# Shaping a nanobody against a PadR-family protein

Our target is an archaeal transcription regulator PadR N-terminal domain-containing protein.

Here is its sequence: MVAEHPLANGISVRAFRTGFLKLAILQLVGARPMHGYAIMKEIERLTTSGWRPSPGSIYPTLQELVDSGLLSSRPEGRKQVYEITPLGERVLADALEHTRRGIVSLQKLLDYRPE

And here is our starting nanobody, numbered sequentially along the chain: EVQLVESGGGVVQPGGSLRLSCAASGFTIDTFAMSWVRQAPGKGPEWVSSIFSKDGEKMYADSVKGRFTISRDNSKNTLYLQMNSLRPEDTALYYCAKDNYIGLSFIRSSQGTLVTVSS

Modelled complex:
Amino acid sequence: MVAEHPLANGISVRAFRTGFLKLAILQLVGARPMHGYAIMKEIERLTTSGWRPSPGSIYPTLQELVDSGLLSSRPEGRKQVYEITPLGERVLADALEHTRRGIVSLQKLLDYRPE
Amino acid sequence: EVQLVESGGGVVQPGGSLRLSCAASGFTIDTFAMSWVRQAPGKGPEWVSSIFSKDGEKMYADSVKGRFTISRDNSKNTLYLQMNSLRPEDTALYYCAKDNYIGLSFIRSSQGTLVTVSS
């Protein structure tokens, strides 16, 4: 995590995780169909802090993505398996391009040196 | 302030046509992906169509392909949905939405425009 101050850490970490969660879900499910538990574990693996989203945050987010047409879901036994749709693939591509530009801007900010 | 105002809904017989309009203010519609979403009584929202800003690519839900056409008029800052060969299952409240790059922060009007397809 980039911030140790309690206020900055809470604000910065929460905002980052909210944006990251939706992007991470699309990226992971875009690679292969997955159920919610597998998605949670992969997000934990991808973060250097080992952050795992709670069921209370991930399942409402998955439902929002399904309702928006970016994912579809189907039952497999007691679980739901999520799959990216063609709309989701297009939205993911656009979001990744935007995110890459944002990373460049954030790097410039982190490297800012007063004259 | 971003505002989206839909119009053009109404009652039409099966096989009929309607054109929905969505007048946008507070932003330029060709700089963002724009979508139509519908919600039938007692059901969740269903994505209908999108038009993307960069290449103008249009995408449609399978249920409407070949019957609906999304378009925009940048001079009027207005999004359209031409609906042909309407079916009773197209009956719904239709909303337009401005999409962001992460695809999940929609701004849409609270009203929508009602389309009823019945004999």

Nothing here is measured: every structure and every outcome comes from a computational prediction.

## The three binding loops

We begin in the binder's second loop, CDR2, with S53L. This variant is predicted to bind more weakly than the start, which remains the running best. The serine has no steady contact with the target, and with leucine the complex cannot be modelled confidently, so the contacts leave this result unexplained.

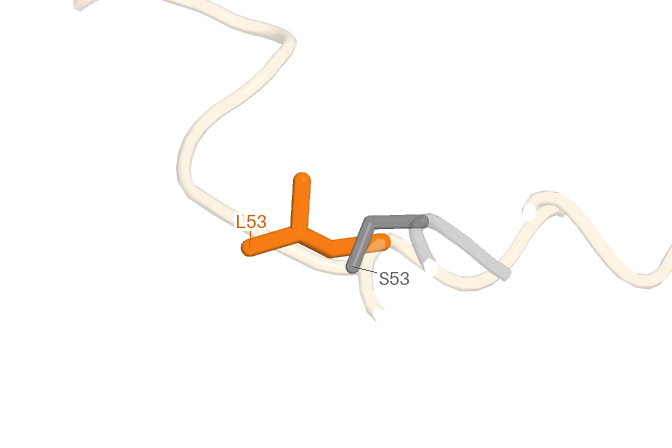
S53L, with the old side chain in gray and the new in orange; target residues, blue in close-ups, are too distant to appear here. In every panel, a dashed line is a polar contact in that particular model; the text counts only contacts that most of the models share.

Over in CDR3, we try L104P. Predicted binding is about the same, so we keep the starting design. Leucine rests against target K22, whereas proline only grazes target S68. Meanwhile binder I102 takes over at K22, and binder F106 reaches target D67. The neighbours may be making up for the lost contact.

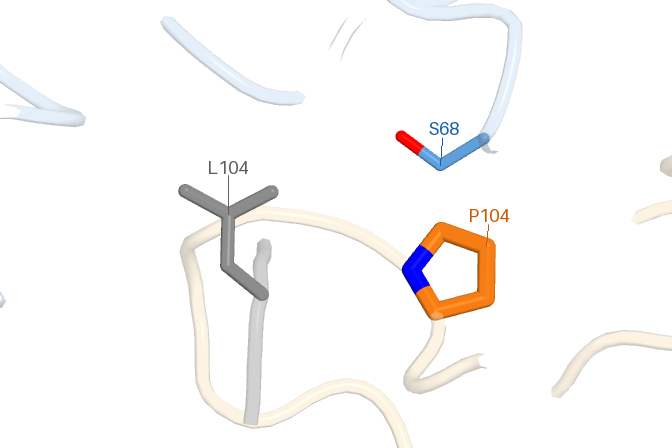
L104P near target S68, with the old binder laid onto the new pose.

Next comes A33L, in CDR1. It is predicted to bind more tightly and becomes the running best. Alanine has no consistent partner, while the longer leucine just reaches target V91. Extra hydrophobic bulk beside a valine plausibly helps, although so light a contact may not be the whole explanation.

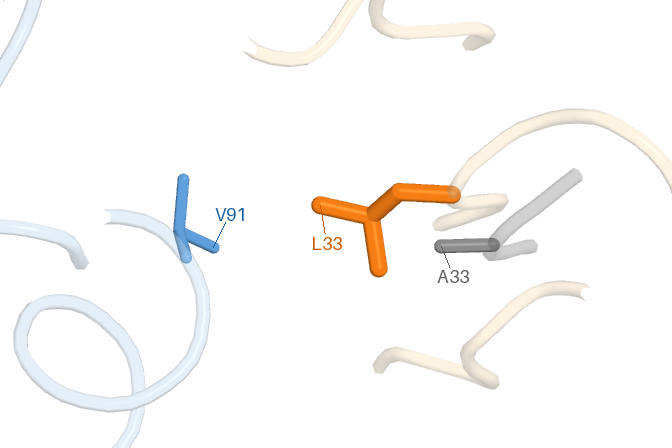
A33L beside target V91.

Now we pair F52W with D55S in CDR2, and the variant is predicted to bind far more weakly. In the running best, binder F52 lies against target L87, R90 and V91, and binder D55 forms a salt bridge with R90. The variant has no reliable placement. Losing the charge, enlarging the ring, or both could be responsible.

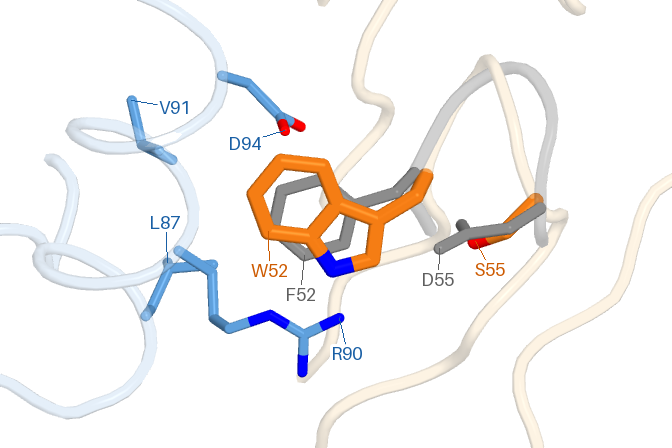
F52W and D55S with target L87, R90, V91 and D94.

What about L104K? Predicted binding is much weaker, and leucine stays. In the running best, it nestles against target K22, L26 and L70, with a backbone hydrogen bond to K22. With lysine, no convincing complex emerges. A positive charge is probably unwelcome among leucines and beside another lysine.

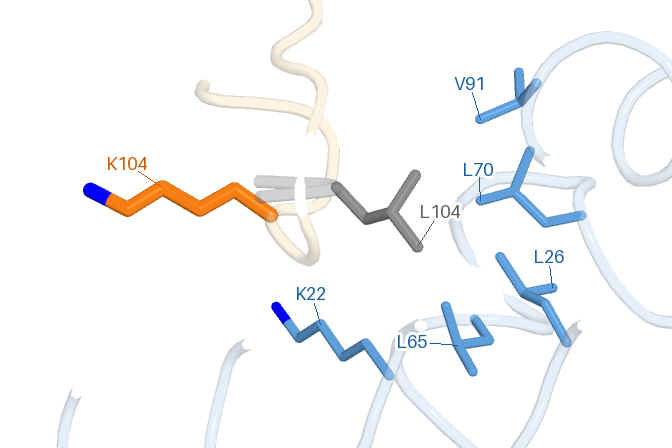
L104K with target K22, L26, L65, L70 and V91.

Combining L33S, G103F and F106E also gives a variant predicted to bind far more weakly. Beforehand, binder L33 brushes target V91, binder G103 makes a backbone hydrogen bond to target K22, and binder F106 sits against target S68. Afterwards, the pose is uncertain. Two hydrophobic side chains turn polar and a flexible glycine gains a ring, and we cannot separate those effects.

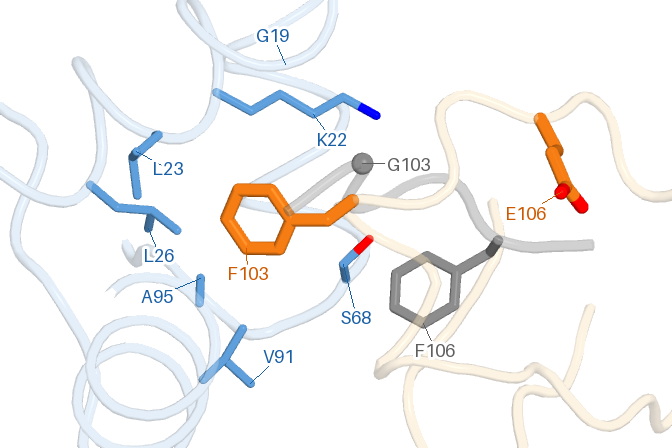
G103F and F106E amid target residues including K22, L23, S68 and V91.

With F52W, G103R and L104F together, the nanobody is predicted to bind more weakly. Yet listen to the contacts. W52 keeps the old packing and adds a hydrogen bond to target D94. R103 retains the backbone bond to target K22. F104 loses its own backbone bond, but extends its packing to target L23, V91 and A95. Broader contact is no guarantee of improvement, and A33L remains our only accepted mutation.

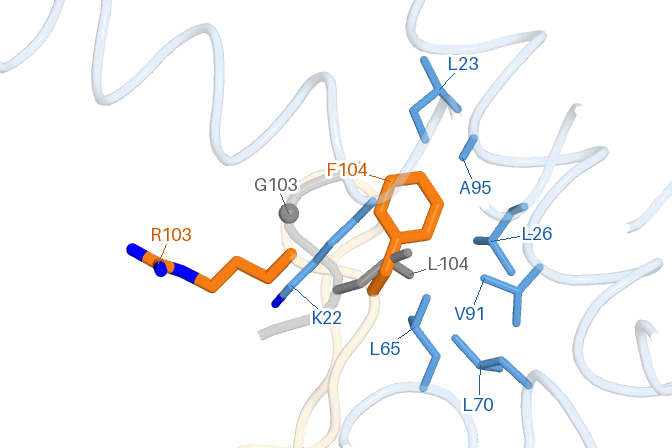
L104F and G103R with target residues including K22, L23, L26 and A95.

## The target helices bearing S68 and R90

Further along CDR3, we make F106Y and I107L. The pair is predicted to bind more tightly, and both join the running best. Y106 keeps the contact with target S68 and adds target E64, while binder I102 now meets target H98. Position 107 has no steady contact before or after. Tyrosine's hydroxyl may suit this polar patch, but we cannot credit either mutation alone.

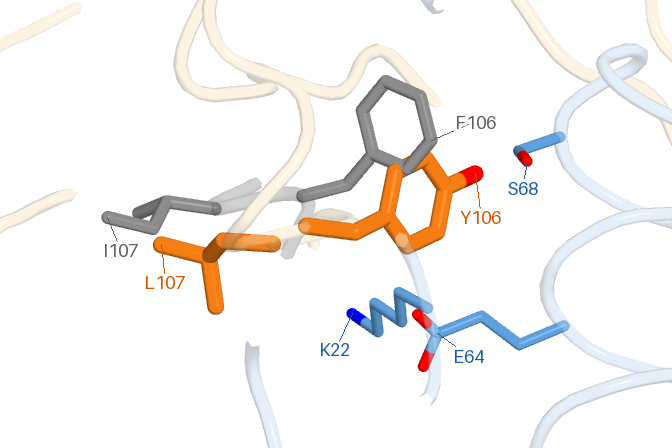
F106Y and I107L with target K22, E64 and S68.

At the far end of CDR2, E57W and M59F weaken predicted binding, so neither is kept. Binder E57 forms a salt bridge with target R90, which tryptophan merely skims. F59 preserves methionine's contacts with target P86 and L87 and adds R90. Packing shifts elsewhere too: binder F52 trades target L87 for D94, and binder Y106 leaves target E64. The added rings apparently fail to compensate for the lost charge pair.

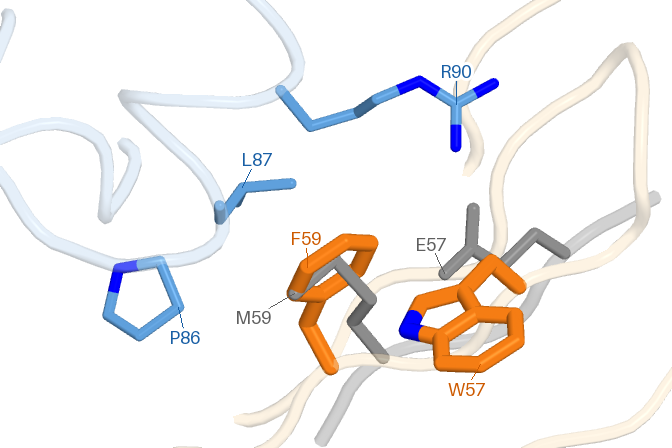
M59F and E57W beside target P86, L87 and R90.

Take F52Y with M59L instead. This variant is predicted to bind much more weakly than the running best. Y52 hydrogen-bonds to target D94 and still touches R90, but gives up L87 and V91. L59 holds target L87 and loses P86. The hydroxyl may draw the ring off its hydrophobic seat, though the change at 59 could matter as well.

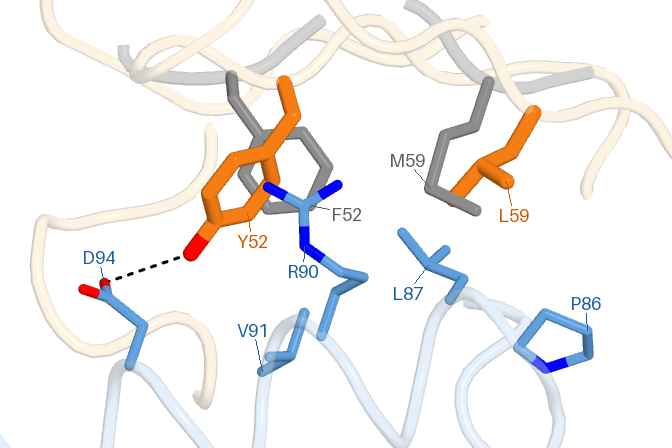
F52Y and M59L with target P86, L87, R90, V91 and D94.

## CDR3 and the surface around target K22 and A95

Back in CDR3, we try Y101F and Y106L, and the result is predicted to bind more weakly. Binder Y101 lightly touches target V91, D94 and A95, while phenylalanine settles on A95. L106 loses tyrosine's contacts with target E64 and S68, and binder I102 slips off target H98. Leucine may be too short and nonpolar for the E64 patch.

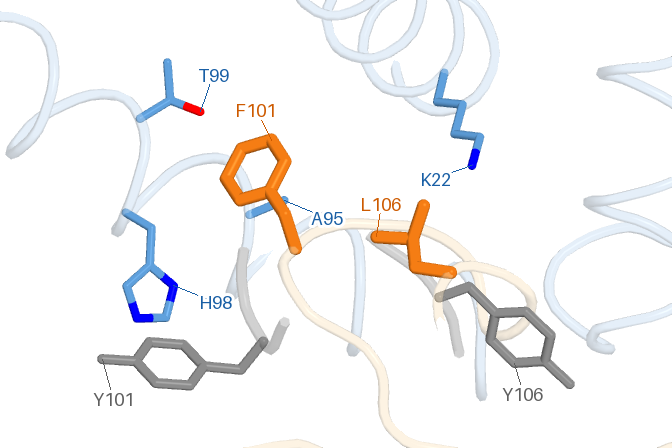
Y101F and Y106L with target K22, A95, H98 and T99, the old binder laid onto the new pose.

G103K with Y106R likewise weakens predicted binding. The glycine's faint contact with target K22 disappears, and R106 keeps target S68 but loses E64. You might expect arginine to pair with that glutamate, but no salt bridge appears. An opposite charge nearby presumably helps only when the geometry fits.

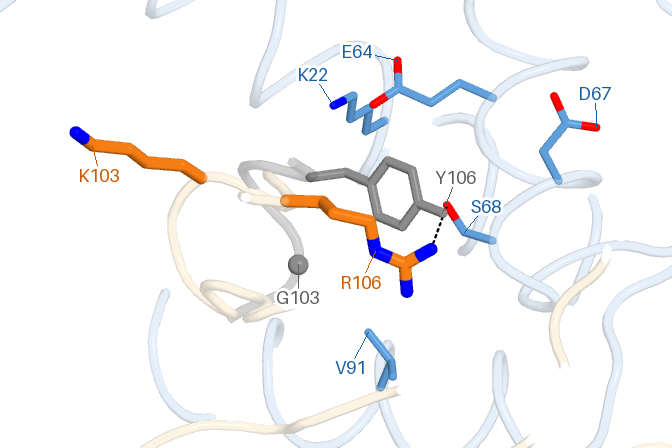
Y106R and G103K with target K22, E64, D67, S68 and V91.

On its own, N100S leaves predicted binding essentially unchanged, and we keep asparagine. Neither of these small polar residues engages the target steadily. Binder I102 shifts from target H98 to A95, with no evident net effect.

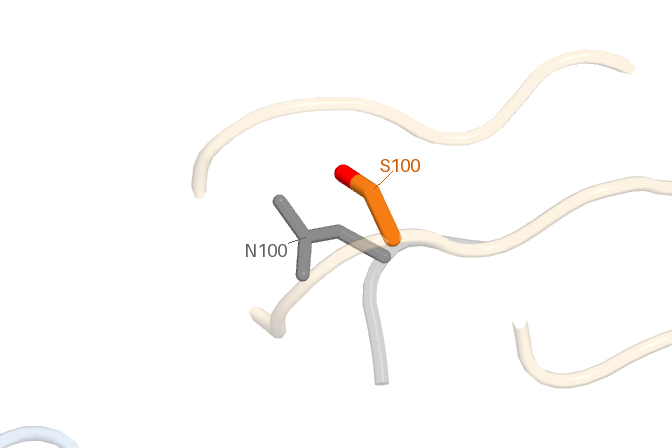
N100S, with no target residue near enough to draw.

Now consider I102L, which only moves a side-chain branch. The variant is predicted to bind more weakly. Isoleucine lies against target H98, whereas leucine sits among target L23, L26 and A95, and binder Y106 loses target E64. This suggests that a subtle change of shape can rearrange the loop at a cost. Isoleucine stays.

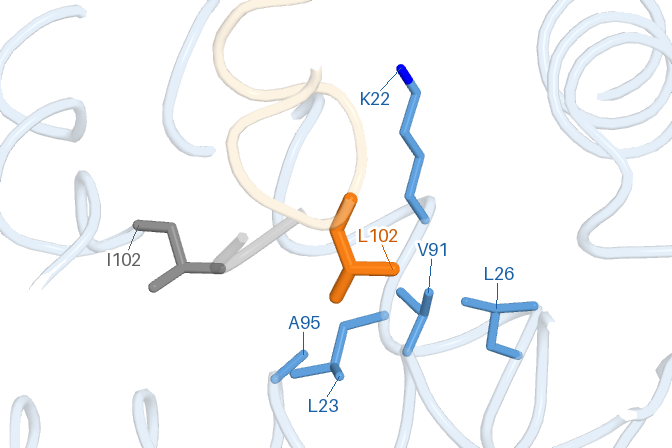
I102L with target K22, L23, L26, V91 and A95, the old binder laid onto the new pose.

We then combine F52M, Y101R and L104N, and predicted binding falls sharply. In the running best, F52 covers target L87, R90 and V91, Y101 skims the same helix, and L104 now only grazes target G19 and K22. The variant cannot be placed with confidence. Removing aromatic and hydrophobic surface from two loops is a plausible cause, but we cannot single out a mutation.

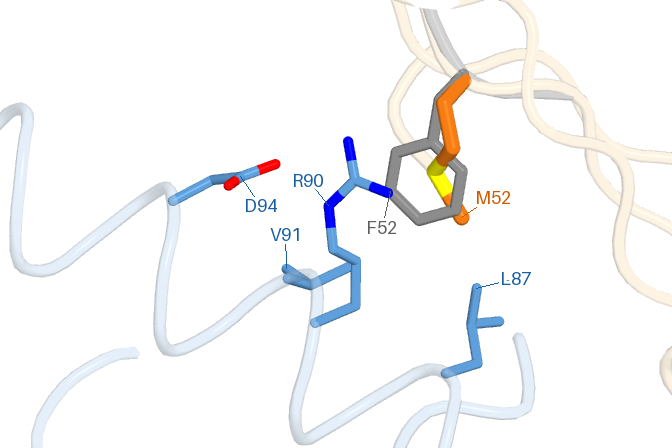
F52M with target L87, R90, V91 and D94, the variant laid onto the earlier design's pose.

## CDR2 and binder position 104

Our next variant carries F32L, K58T and L104W, one in each loop. It is predicted to bind more tightly and takes over as the running best. Positions 32 and 58 make no steady contact in either form. Where leucine grazes target G19 and K22, tryptophan packs against them and against L23, L26 and A95. Binder L33 and S50 also gain target L87, and binder M59 gains target R90. Filling the hydrophobic patch may help, though the gain belongs to the trio.

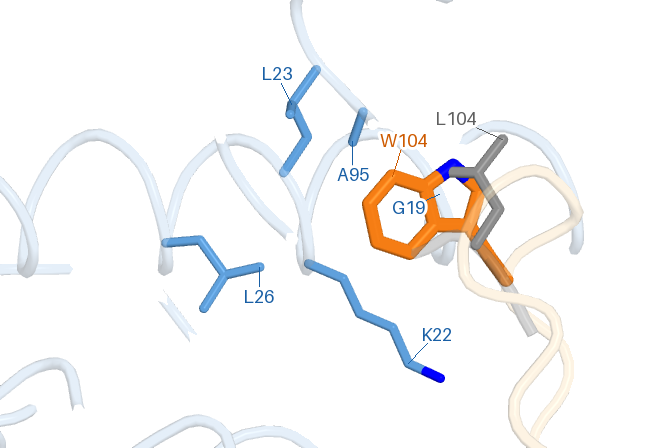
L104W with target G19, K22, L23, L26 and A95.

From there, K54Y and D55Q give a nanobody predicted to bind far more weakly, and we keep neither. Binder K54 only brushes target R90 and E97, while D55 supplies a salt bridge to R90. No dependable pose remains after the change. Neutral glutamine cannot make that bridge, a likely cost, although the tyrosine may contribute.

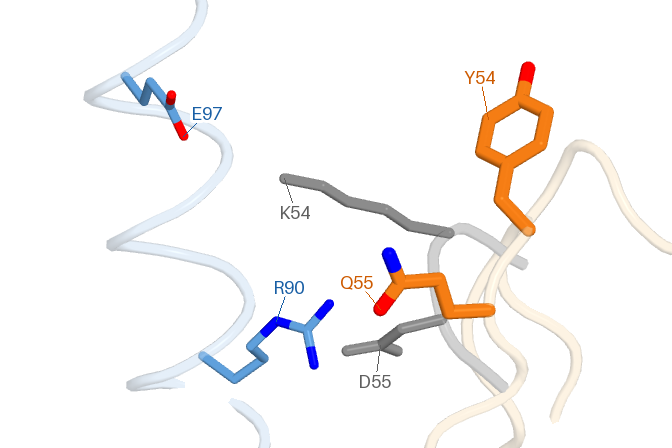
K54Y and D55Q with target R90 and E97, the variant laid onto the earlier design's pose.

Now we revisit S53L, together with the reversion W104L. This variant is predicted to bind more tightly and becomes the running best. Position 53 still has no steady contact. L104 gives up target G19 and L26, keeps K22, L23 and A95, and makes a backbone hydrogen bond to K22. Binder L32 and L33 now meet target V91, while binder L33 and S50 release target L87, and binder Y101 trades target V91 for H98. Recall that S53L alone weakens predicted binding in the starting design. Either its effect depends on its surroundings, or the reversion outweighs it.

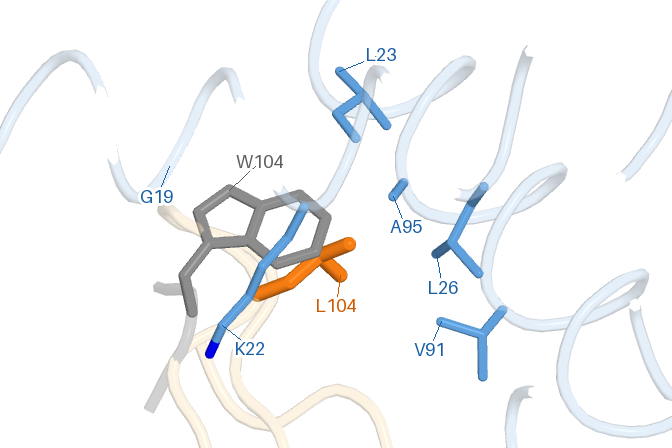
W104L with target G19, K22, L23, L26, V91 and A95.

## The whole interface

That variant is our overall best, with a confidently modelled interface, and it is predicted to bind far more tightly than the start. It carries F32L, A33L, S53L, K58T, F106Y and I107L.

Here is its sequence: EVQLVESGGGVVQPGGSLRLSCAASGFTIDTLLMSWVRQAPGKGPEWVSSIFLKDGETMYADSVKGRFTISRDNSKNTLYLQMNSLRPEDTALYYCAKDNYIGLSYLRSSQGTLVTVSS

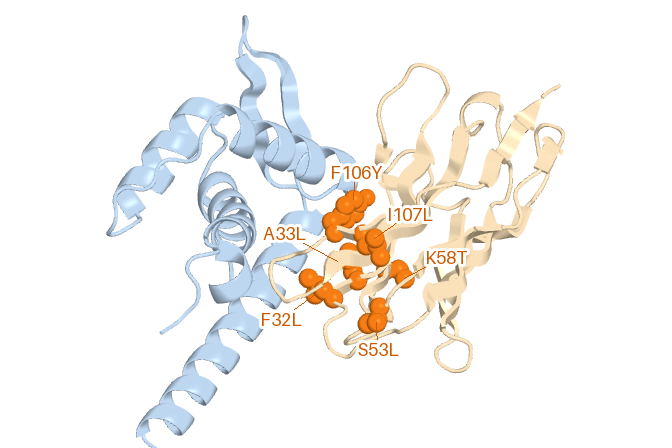
The final complex, with the target pale blue, the binder pale orange and side chains that differ from the start as orange spheres.

So what does this target want? Around target L87, R90 and V91, the predictions favor hydrophobic packing flanked by negative charge. Binder F52 sits at the centre, with D55 and E57 pairing with the arginine. Binder L32 and L33 cover target V91, and binder M59 covers target P86 and L87. From the framework, P45 meets target D67 and W47 spans target S68, G69 and L87, though neither is varied here.

In CDR3, the predictions favor tyrosine at 106 against target E64 and S68, tyrosine at 101 against target D94 and H98, and isoleucine over leucine at 102. Position 104 suits a nonpolar side chain beside target K22, L23 and A95, with the preferred size apparently depending on the rest of the binder.

They argue against lysine at 104 and, on the evidence of combined mutations only, against replacing F52, neutralizing D55 or E57, or putting large side chains at G103. Extra contacts alone are a poor guide: the favored designs add packing while preserving the phenylalanine's seat and the salt bridges to target R90.